Designing a minibinder for a Cyclobacterium G-D-S-L family lipolytic protein

The binder covers a largely helical surface of this Cyclobacterium lipolytic protein, where aromatic and aliphatic side chains lie among charged ones. It also reaches a neighboring loop and part of the target's N-terminal region. All structures and binding outcomes here come from computation, not measurement.

Target sequence: MVNRLTIIIGKGKHLLPIACLLILSACNYNQKMLGNKINATNESPFKEINYLALGDSYTIGEGEATPNTYPWQITKIFSNEGIKFNTKVIAKTGWTSNELLQAMSQEKIAPNSYDIASILIGVNNQYRGQSTEQFHEELIELIETTQSFLKNRNNHIVLVSIPDWGITRFGQSGKKPQDQISKEINAFNKVISNEAEIRDMPFINITDHYRVWGGNAKNMVDDGLHPSRYIYKEWAFQLSEIFRELYQL

Starting binder, 70 residues: MEKEVLKKLAEILKNSGSEEDREIGEIIEEIVEKMGGNLNLLYKKKPKNEEEMLAILYKIAKRYYEYFRE

The predicted pose of the binder on its target:
């Protein structure tokens, strides 16, 4: 692939030497990473990842079939690559961060039993008018509780920004102005991104994509609020790319 | 930054003789235009230079293309 690109560019353009050099350097780097992945696969006939997906309606996939939701699309992506994801979802429509935390305590999750987790929570905190200060305290507790379930110290928790529901048909049909909803969503997302930065945790911004595509009925389920498989496909891709980096997949 | 490197990659690929690489280049251009070049990538090690970043971004963009062409 990279060699083919280099050959084509070289033949088609006389004055792209920097691009050719960049592509050749990329090829060497890519081959090293591929070699490491191949060696790991050969030493283990299969690779298993215990994945904990934590969230609310945007994680359980309100209005969408379960296989089309992002935790299960991730599972399929890696299954197609010979990597088994043992996926556990703890999520329910309407949950705030505190309700998620309470549900997690009831699950009796053993310490050090998961390889990686994702947290997508906070839209219902904003929807119910909770302060960012209260959300921040709950988020800290949620992160620390999730860390207790993980096998290692490297904070393999991916924090996901919350979607801006104000741009959706549902959000447009309500009384609250879209710009007020979007401003509040930004404030909650700032809390999440700051915690990710402080803790050196991966952070995924799904909000920008949602603002572009979440107003299109094709991308939404019948309630005009929750995404369909098309938006979940984007979220699944972004999470999968971070999981590859964290676990050298 | 990632945005400027993505712009360079898109230009190279859109002028490619390969249809696949031209389509990848158009996807990258859309990402830059509509999402400001925002790929939230976790680097295990910070790329030393633009060449390493181009390699990583091409590999990711190619997986994006393959996953979304269906």
């Amino acid at each position: 692939m990279v060699n083919r690109l280099t050959i084509i560019i070289g033949k088609g353009k006389h004055l792209l030497p920097i691009a050719c050099l960049l592509i050749l350097s990329a090829c060497n780097y890519n081959q090293k990473m591929l070699g490491n992945k191949i060696n790991a696969t050969n030493e283990s006939p299969f690779k298993e990842i215990n994945y904990l997906a934590l969230g609310d309606s945007y994680t359980i996939g309100e209005g969408e079939a379960t296989p089309n939701t992002y935790p299960w699309q991730i599972t399929k992506i890696f299954s197609n690559e010979g990597i088994k994801f043992n996926t556990k979802v703890i999520a329910k429509t309407g949950w705030t961060s505190n309700e998620l935390l309470q549900a997690m305590s009831q699950e009796k999750i053993a310490p050090n039993s998961y390889d990686i987790a994702s947290i997508l929570i906070g839209v219902n905190n904003q929807y119910r008018g909770q302060s960012t200060e209260q959300f921040h305290e709950e988020l800290i507790e949620l992160i620390e509780t999730t860390q207790s379930f993980l096998k290692n110290r490297n904070n393999h928790i991916v924090l996901v920004s919350i979607p801006d529901w104000g741009i959706t048909r549902f959000g447009q049909s309500g009384k609250k102005p879209q710009d007020q909803i979007s401003k509040e969503i930004n404030a909650f997302n700032k809390v999440i991104s700051n915690e990710a930065e402080i803790r050196d945790m991966p952070f995924i911004n799904i909000t920008d994509h949602y603002r572009v595509w979440g107003g299109n009925a094709k991308n939404m389920v019948d309630d005009g609020l929750h995404p369909s498989r098309y938006i979940y496909k984007e979220w699944a891709f972004q999470l999968s790319e971070i999981f590859r980096e964290l676990y050298q997949l | 930054m990632e945005k400027e490197v993505l712009k360079k990659l898109a230009e190279i690929l859109k002028n490619s003789g390969s249809e696949e690489d031209r389509e990848i280049g158009e996807i990258i251009e859309e990402i830059v235009e509509k999402m400001g070049g925002n790929l939230n990538l976790l680097y295990k090690k910070k790329p030393k230079n633009e060449e390493e970043m181009l390699a990583i971004l091409y590999k990711i963009a190619k997986r994006y293309y393959e996953y979304f062409r269906e």

At the start, binder helix 3 lies against target F237 and its neighbors. The binder's loop meets target I204, I242, E245 and L246, helix 2 touches target H209 and W213, and helix 1 touches target I9 and K13. Each design is made from the best design so far and compared with it.

1. What is the expected binding outcome of M35L, in binder helix 2? Result: Probably improved binding. Leucine rests against target H209 as methionine did, and the binder shifts. The branched, less flexible side chain may fit better there, although the contacts alone do not show why. L35 is carried forward.

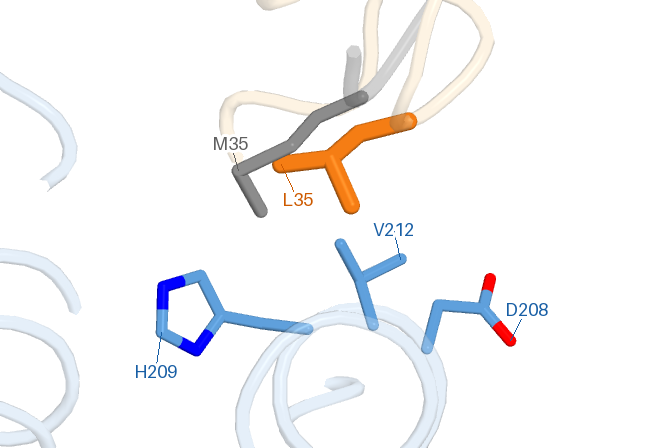
M35L beside target D208, H209 and V212, with the old side chain gray, the new one orange and target residues blue. Dashes in these pictures mark polar contacts in a single prediction; a bond that most other predictions lack is treated as absent in the text.

2. Weaker or stronger: the binder with Y64R, in helix 3? Result: Stronger, by prediction. Tyrosine's hydrogen bond to target E234 becomes a salt bridge, while arginine keeps the contact with target F237. Adding a complementary charge without giving up packing probably explains the gain, even though the binder moves and its K44 leaves target Q248. R64 is kept.

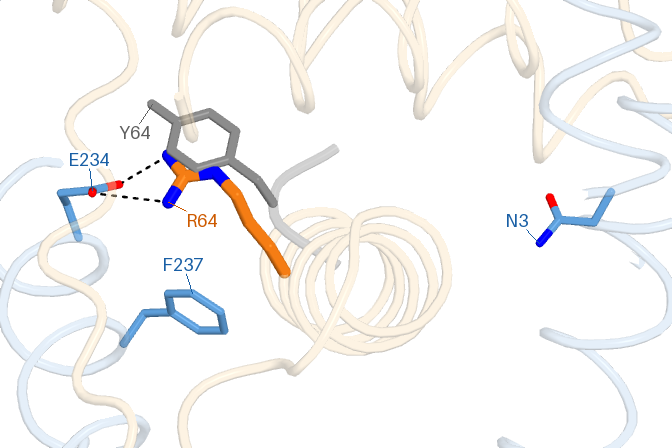
Y64R with target N3, E234 and F237.

3. Is E50M, in binder helix 3, worth making? Result: Probably not; binding is predicted to fall sharply. Neither side chain has a lasting target contact, yet the binder shifts and its N40 loses target I204 and N205. The effect appears indirect, and its cause is unclear. E50 stays.

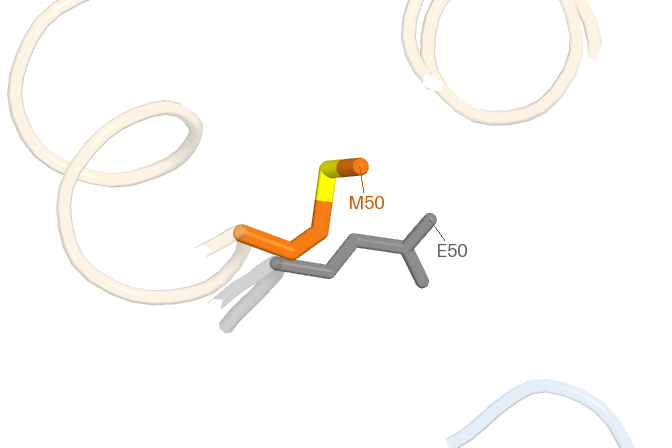
E50M, with the old binder laid onto the new pose and no target residue near enough to draw.

4. What is the expected binding outcome of R64N, in binder helix 3? Result: Probably much diminished binding. The variant cannot be placed reliably on the target, so its contacts are unknown. Short, neutral asparagine presumably cannot replace arginine's salt bridge to target E234 or its reach across F237. The change is dropped.

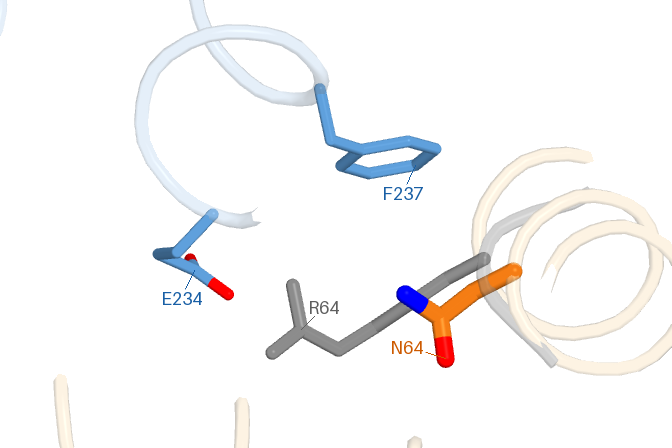
R64N laid onto the earlier design's pose, beside target E234 and F237.

5. Weaker or stronger: the binder with D21P, in helix 2? Result: Much weaker, by prediction. Aspartate has no steady partner, whereas proline touches target I23, and binder L54 picks up target I18. In the shifted pose, however, binder N40 loses target I204 and N205. Proline may alter the helix backbone enough to displace the loop. D21 stays.

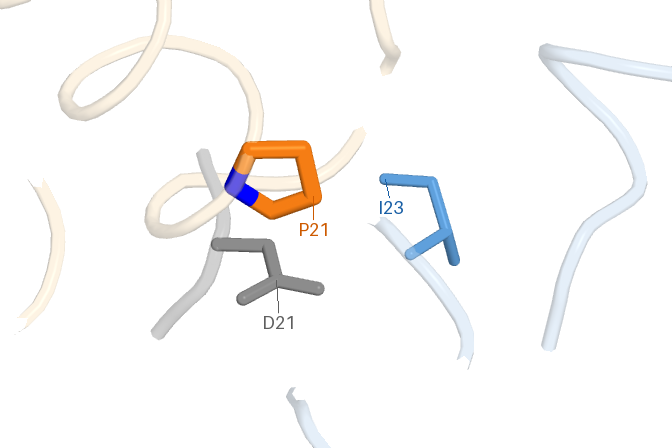
D21P next to target I23.

6. Are I27L in binder helix 2 and L54M in helix 3 worth making together? Result: Probably, yes. A gain in binding is predicted. Position 27 has no lasting target contact before or after, and position 54 lies against target L22 in both designs. Better hydrophobic fit, within the binder or at the interface, is plausible, but neither change can be credited alone. Both are carried forward.

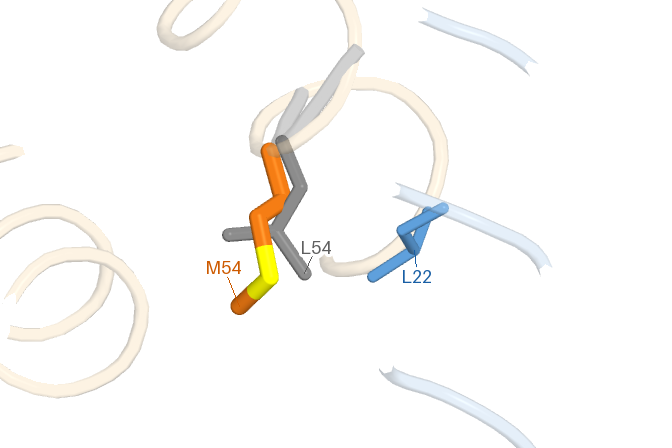
L54M next to target L22.

7. What is the expected binding outcome of K45Y, in the binder's loop? Result: Probably a large loss of binding. Lysine only grazes target E245; tyrosine lies against target M33 and hydrogen-bonds through its backbone to E245. Binder Y43 gains target D200, M201 and P202, but binder L42 leaves target I242, E245 and L246. The new contacts seem a poor exchange for that leucine's packing. K45 stays.

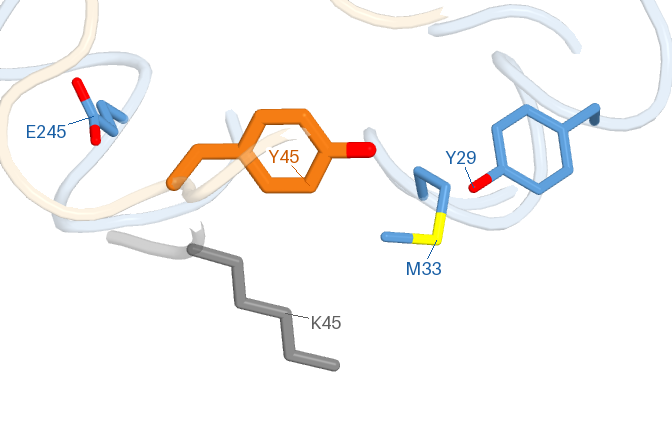
K45Y with target Y29, M33 and E245.

8. Weaker or stronger: the binder with K44Y, in the loop? Result: Predicted to be far weaker. The lysine residue hydrogen-bonds through its backbone to target E245 and also bonds to the backbone of target L246. Tyrosine instead bonds to the backbone of target N155 and lies among N155, P202, E245 and L246. Binder L41 and Y43 find new partners, but L42 again loses its packing, suggesting that the ring rearranges the loop unfavorably. K44 stays.

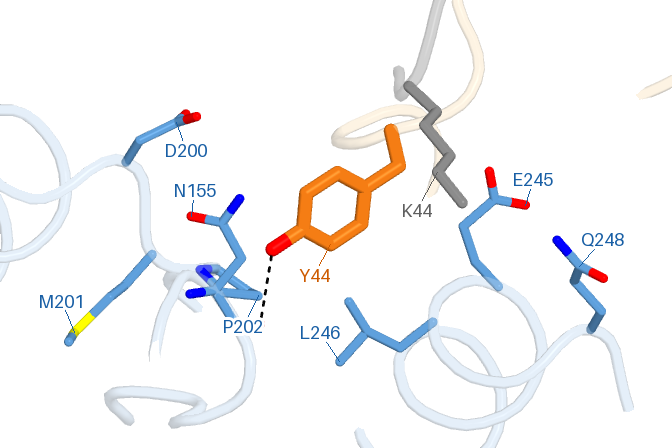
K44Y among target residues including N155, P202, E245 and L246.

9. Is F68E, in binder helix 3, worth making? Result: Probably not; a steep fall in binding is predicted. Phenylalanine lies against target K233, E234 and F237, while the variant has no dependable placement. Glutamate removes the aromatic surface and would bring a negative charge near target E234, either of which could be costly. F68 stays.

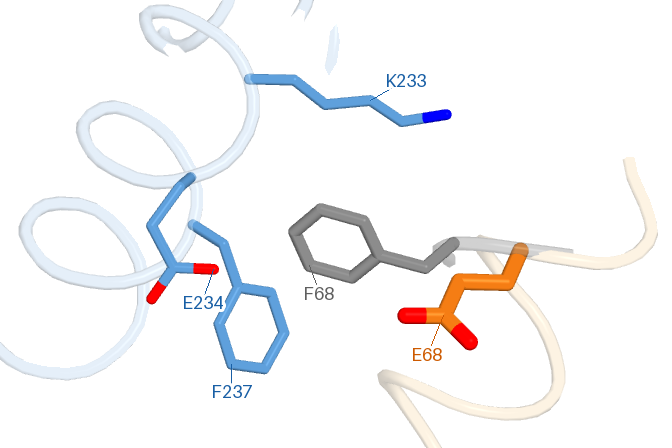
F68E laid onto the earlier design's pose, beside target K233, E234 and F237.

10. What is the expected binding outcome of L35Q in binder helix 2 together with L42S in the loop? Result: Probably greatly diminished binding. Glutamine gives up leucine's contacts with target D208 and H209. Serine only brushes target F203, I242 and E245, in place of leucine's packing against I242, E245 and L246. Binder I60 gains target F237, but binder N40 loses its packing. Removing hydrophobic surface is a likely cause, though the two changes cannot be separated. Neither is kept.

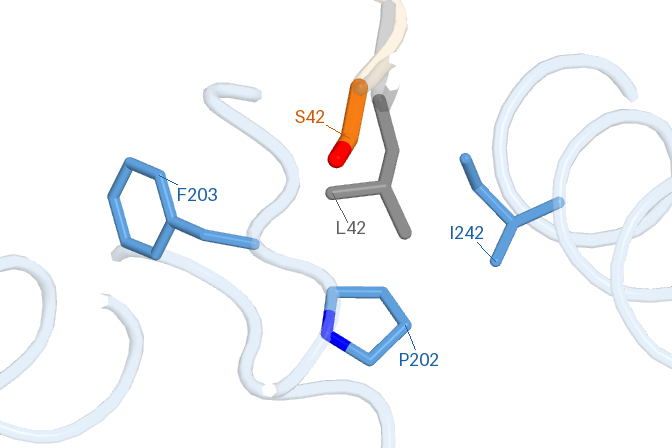
L42S near target P202, F203 and I242, with the old binder laid onto the new pose.

11. Weaker or stronger: the binder with both L39T and K44Y in its loop? Result: Much weaker, as modelled. Position 39 loses a faint contact with target Q238, and tyrosine lies against target P202 and L246 without lysine's hydrogen bonds. Binder K45 gains a salt bridge to target E245, while binder L42 leaves target I242 and E245. K44Y alone is already very costly, so the part played by L39T is unknown. Both changes are dropped.

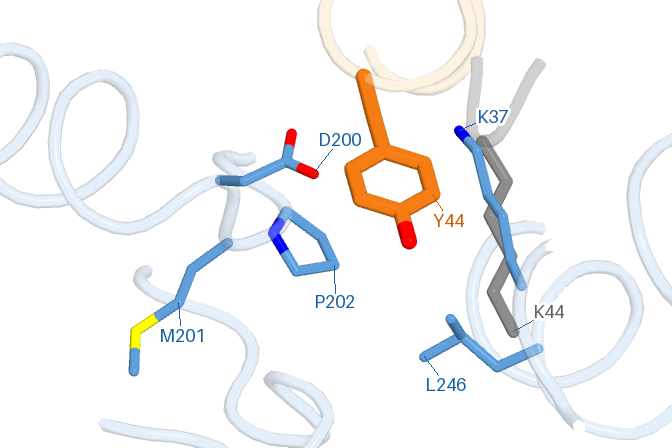
K44Y near target K37, D200, M201, P202 and L246, with the old binder laid onto the new pose.

12. Is A55E, in binder helix 3, worth making? Result: Probably not; binding is predicted to drop greatly. Alanine lightly touches target L22 and A26, whereas glutamate finds no steady partner. The binder moves, its I60 gaining target F237 and E241 and its K44 losing the hydrogen bond to target L246. A larger, charged side chain probably suits this nonpolar spot poorly. A55 stays.

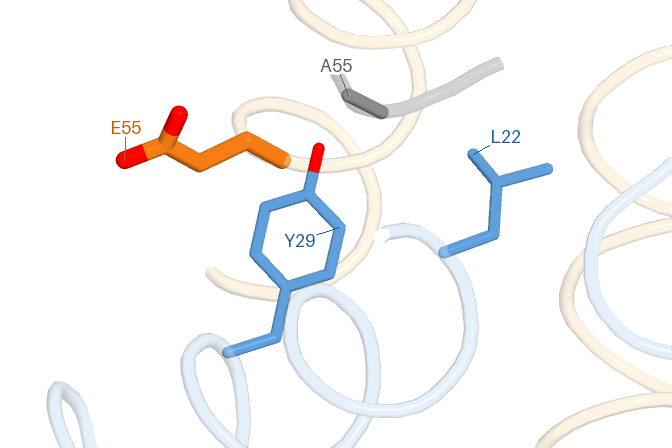
A55E with target L22 and Y29.

13. What is the expected binding outcome of Y43H, in the binder's loop? Result: Probably much diminished binding. Tyrosine only skims target E245; histidine lies against target M201 and P202 and hydrogen-bonds through its backbone to E245. Binder K45 and I60 also gain contacts, but binder L42 loses target I242 and E245, and binder N40 loses its packing against target Q238. The loop's original seating seems to matter more than the additions. Y43 stays.

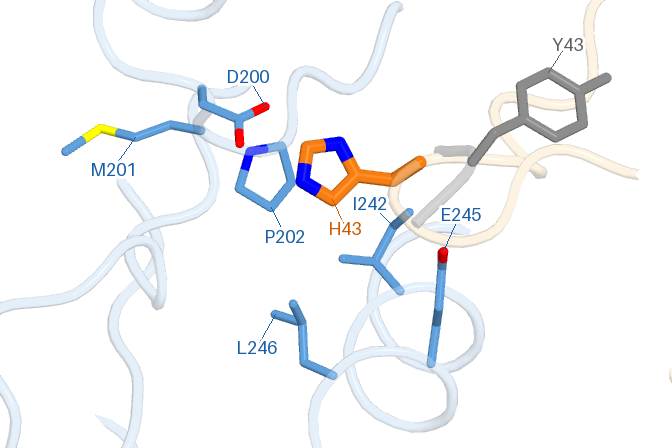
Y43H among target residues including M201, P202, I242 and E245.

14. Weaker or stronger: the binder with L41F, in the loop? Result: Far weaker, by prediction. A marginal contact with target I242 gives way to an equally marginal one with target E245, and the binder shifts. These contacts do not explain so large a loss. L41 stays.

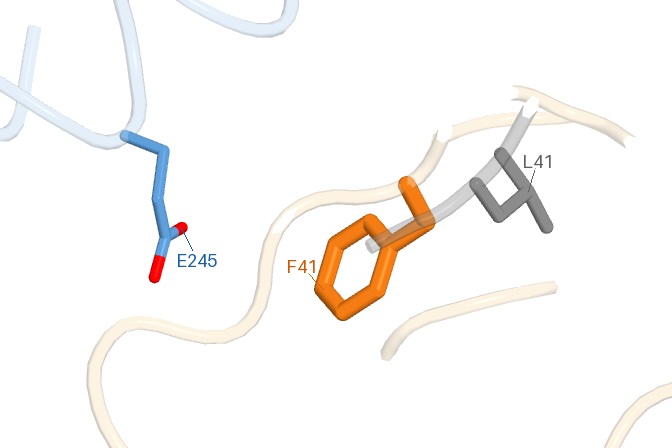
L41F next to target E245.

15. Is Y67R, in binder helix 3, worth making? Result: Probably not; a large fall in binding is predicted. The binder shifts, but arginine keeps tyrosine's hydrogen bonds to target Q73 and K233 and its packing against I77, K233 and F237. The unchanged partners leave the result unexplained. A flat ring may fill the site better, or positive charge may be unwelcome near target K233. Y67 stays.

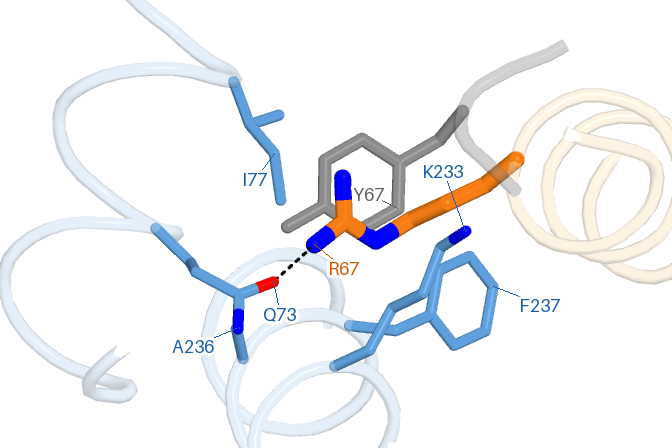
Y67R with target Q73, I77, K233, A236 and F237.

16. What is the expected binding outcome of R64S, in binder helix 3? Result: Probably far poorer binding. The binder adopts a different pose, with serine touching and hydrogen-bonding to target H209 and W213 in place of arginine's contacts with E234 and F237. Taken with tyrosine and asparagine, this suggests that position 64 needs length to engage both original partners and benefits further from positive charge. R64 stays.

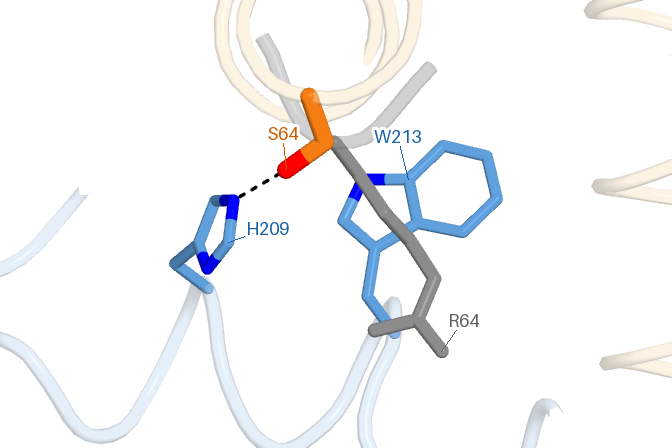
R64S near target H209 and W213, with the old binder laid onto the new pose.

17. Is N38A, in the binder's loop, worth making? Result: Probably not; binding is predicted to fall steeply. Both side chains merely graze target N205. In the shifted pose, binder Y43 gains target P202 and I242 and binder K44 pairs with target D200, but binder N40 loses target I204 and N205. Asparagine at position 38 may help shape the loop that presents N40. The change is dropped.

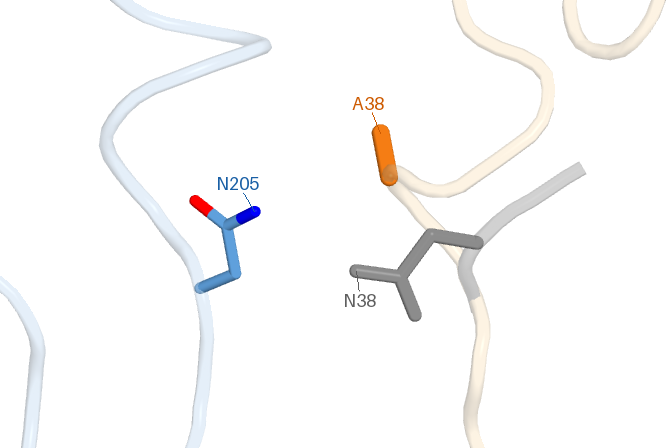
N38A next to target N205.

The best design overall is design 6, which carries I27L, M35L, L54M and Y64R. It is predicted to bind far better than the starting binder, and its interface is modelled with confidence.

Final binder sequence: MEKEVLKKLAEILKNSGSEEDREIGELIEEIVEKLGGNLNLLYKKKPKNEEEMMAILYKIAKRRYEYFRE

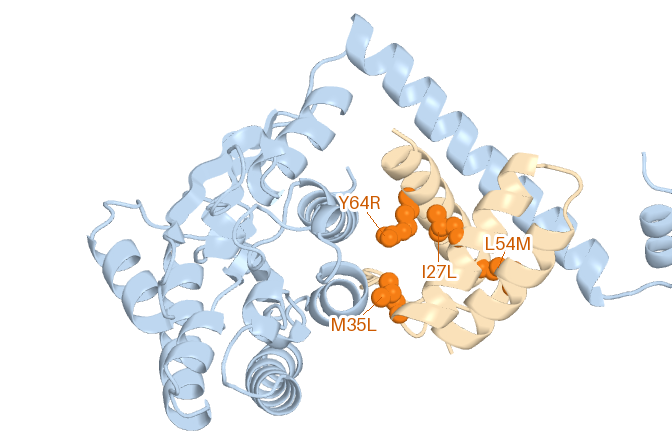
The whole final complex, with the target pale blue, the binder pale orange and side chains that differ from the start as orange spheres.

The predictions favor a binder whose helix 3 surrounds target F237 with large side chains: arginine at 64 to pair with target E234, tyrosine at 67 reaching target Q73 and I77, and phenylalanine at 68. Binder R63 adds a salt bridge to target E241, although no change tests it. Nonpolar residues suit the neighboring patches, with leucine at 35 against target D208 and H209, methionine at 54 against target L22 (favored together with leucine at 27), and a small alanine at 55.

In the binder's loop, the predictions favor N40 against target I204, N205 and Q238, hydrophobic L42 against target I242, E245 and L246, and K44 hydrogen-bonded to target E245 and L246. Every design that alters this loop is predicted to bind much more weakly, even when new contacts appear.

They argue against short polar side chains at 64, arginine at 67, glutamate at 55 or 68, and new aromatic rings at 41, 44 or 45. Positions with no steady target contact also call for care, since proline at 21 and methionine at 50 each come with a large predicted loss.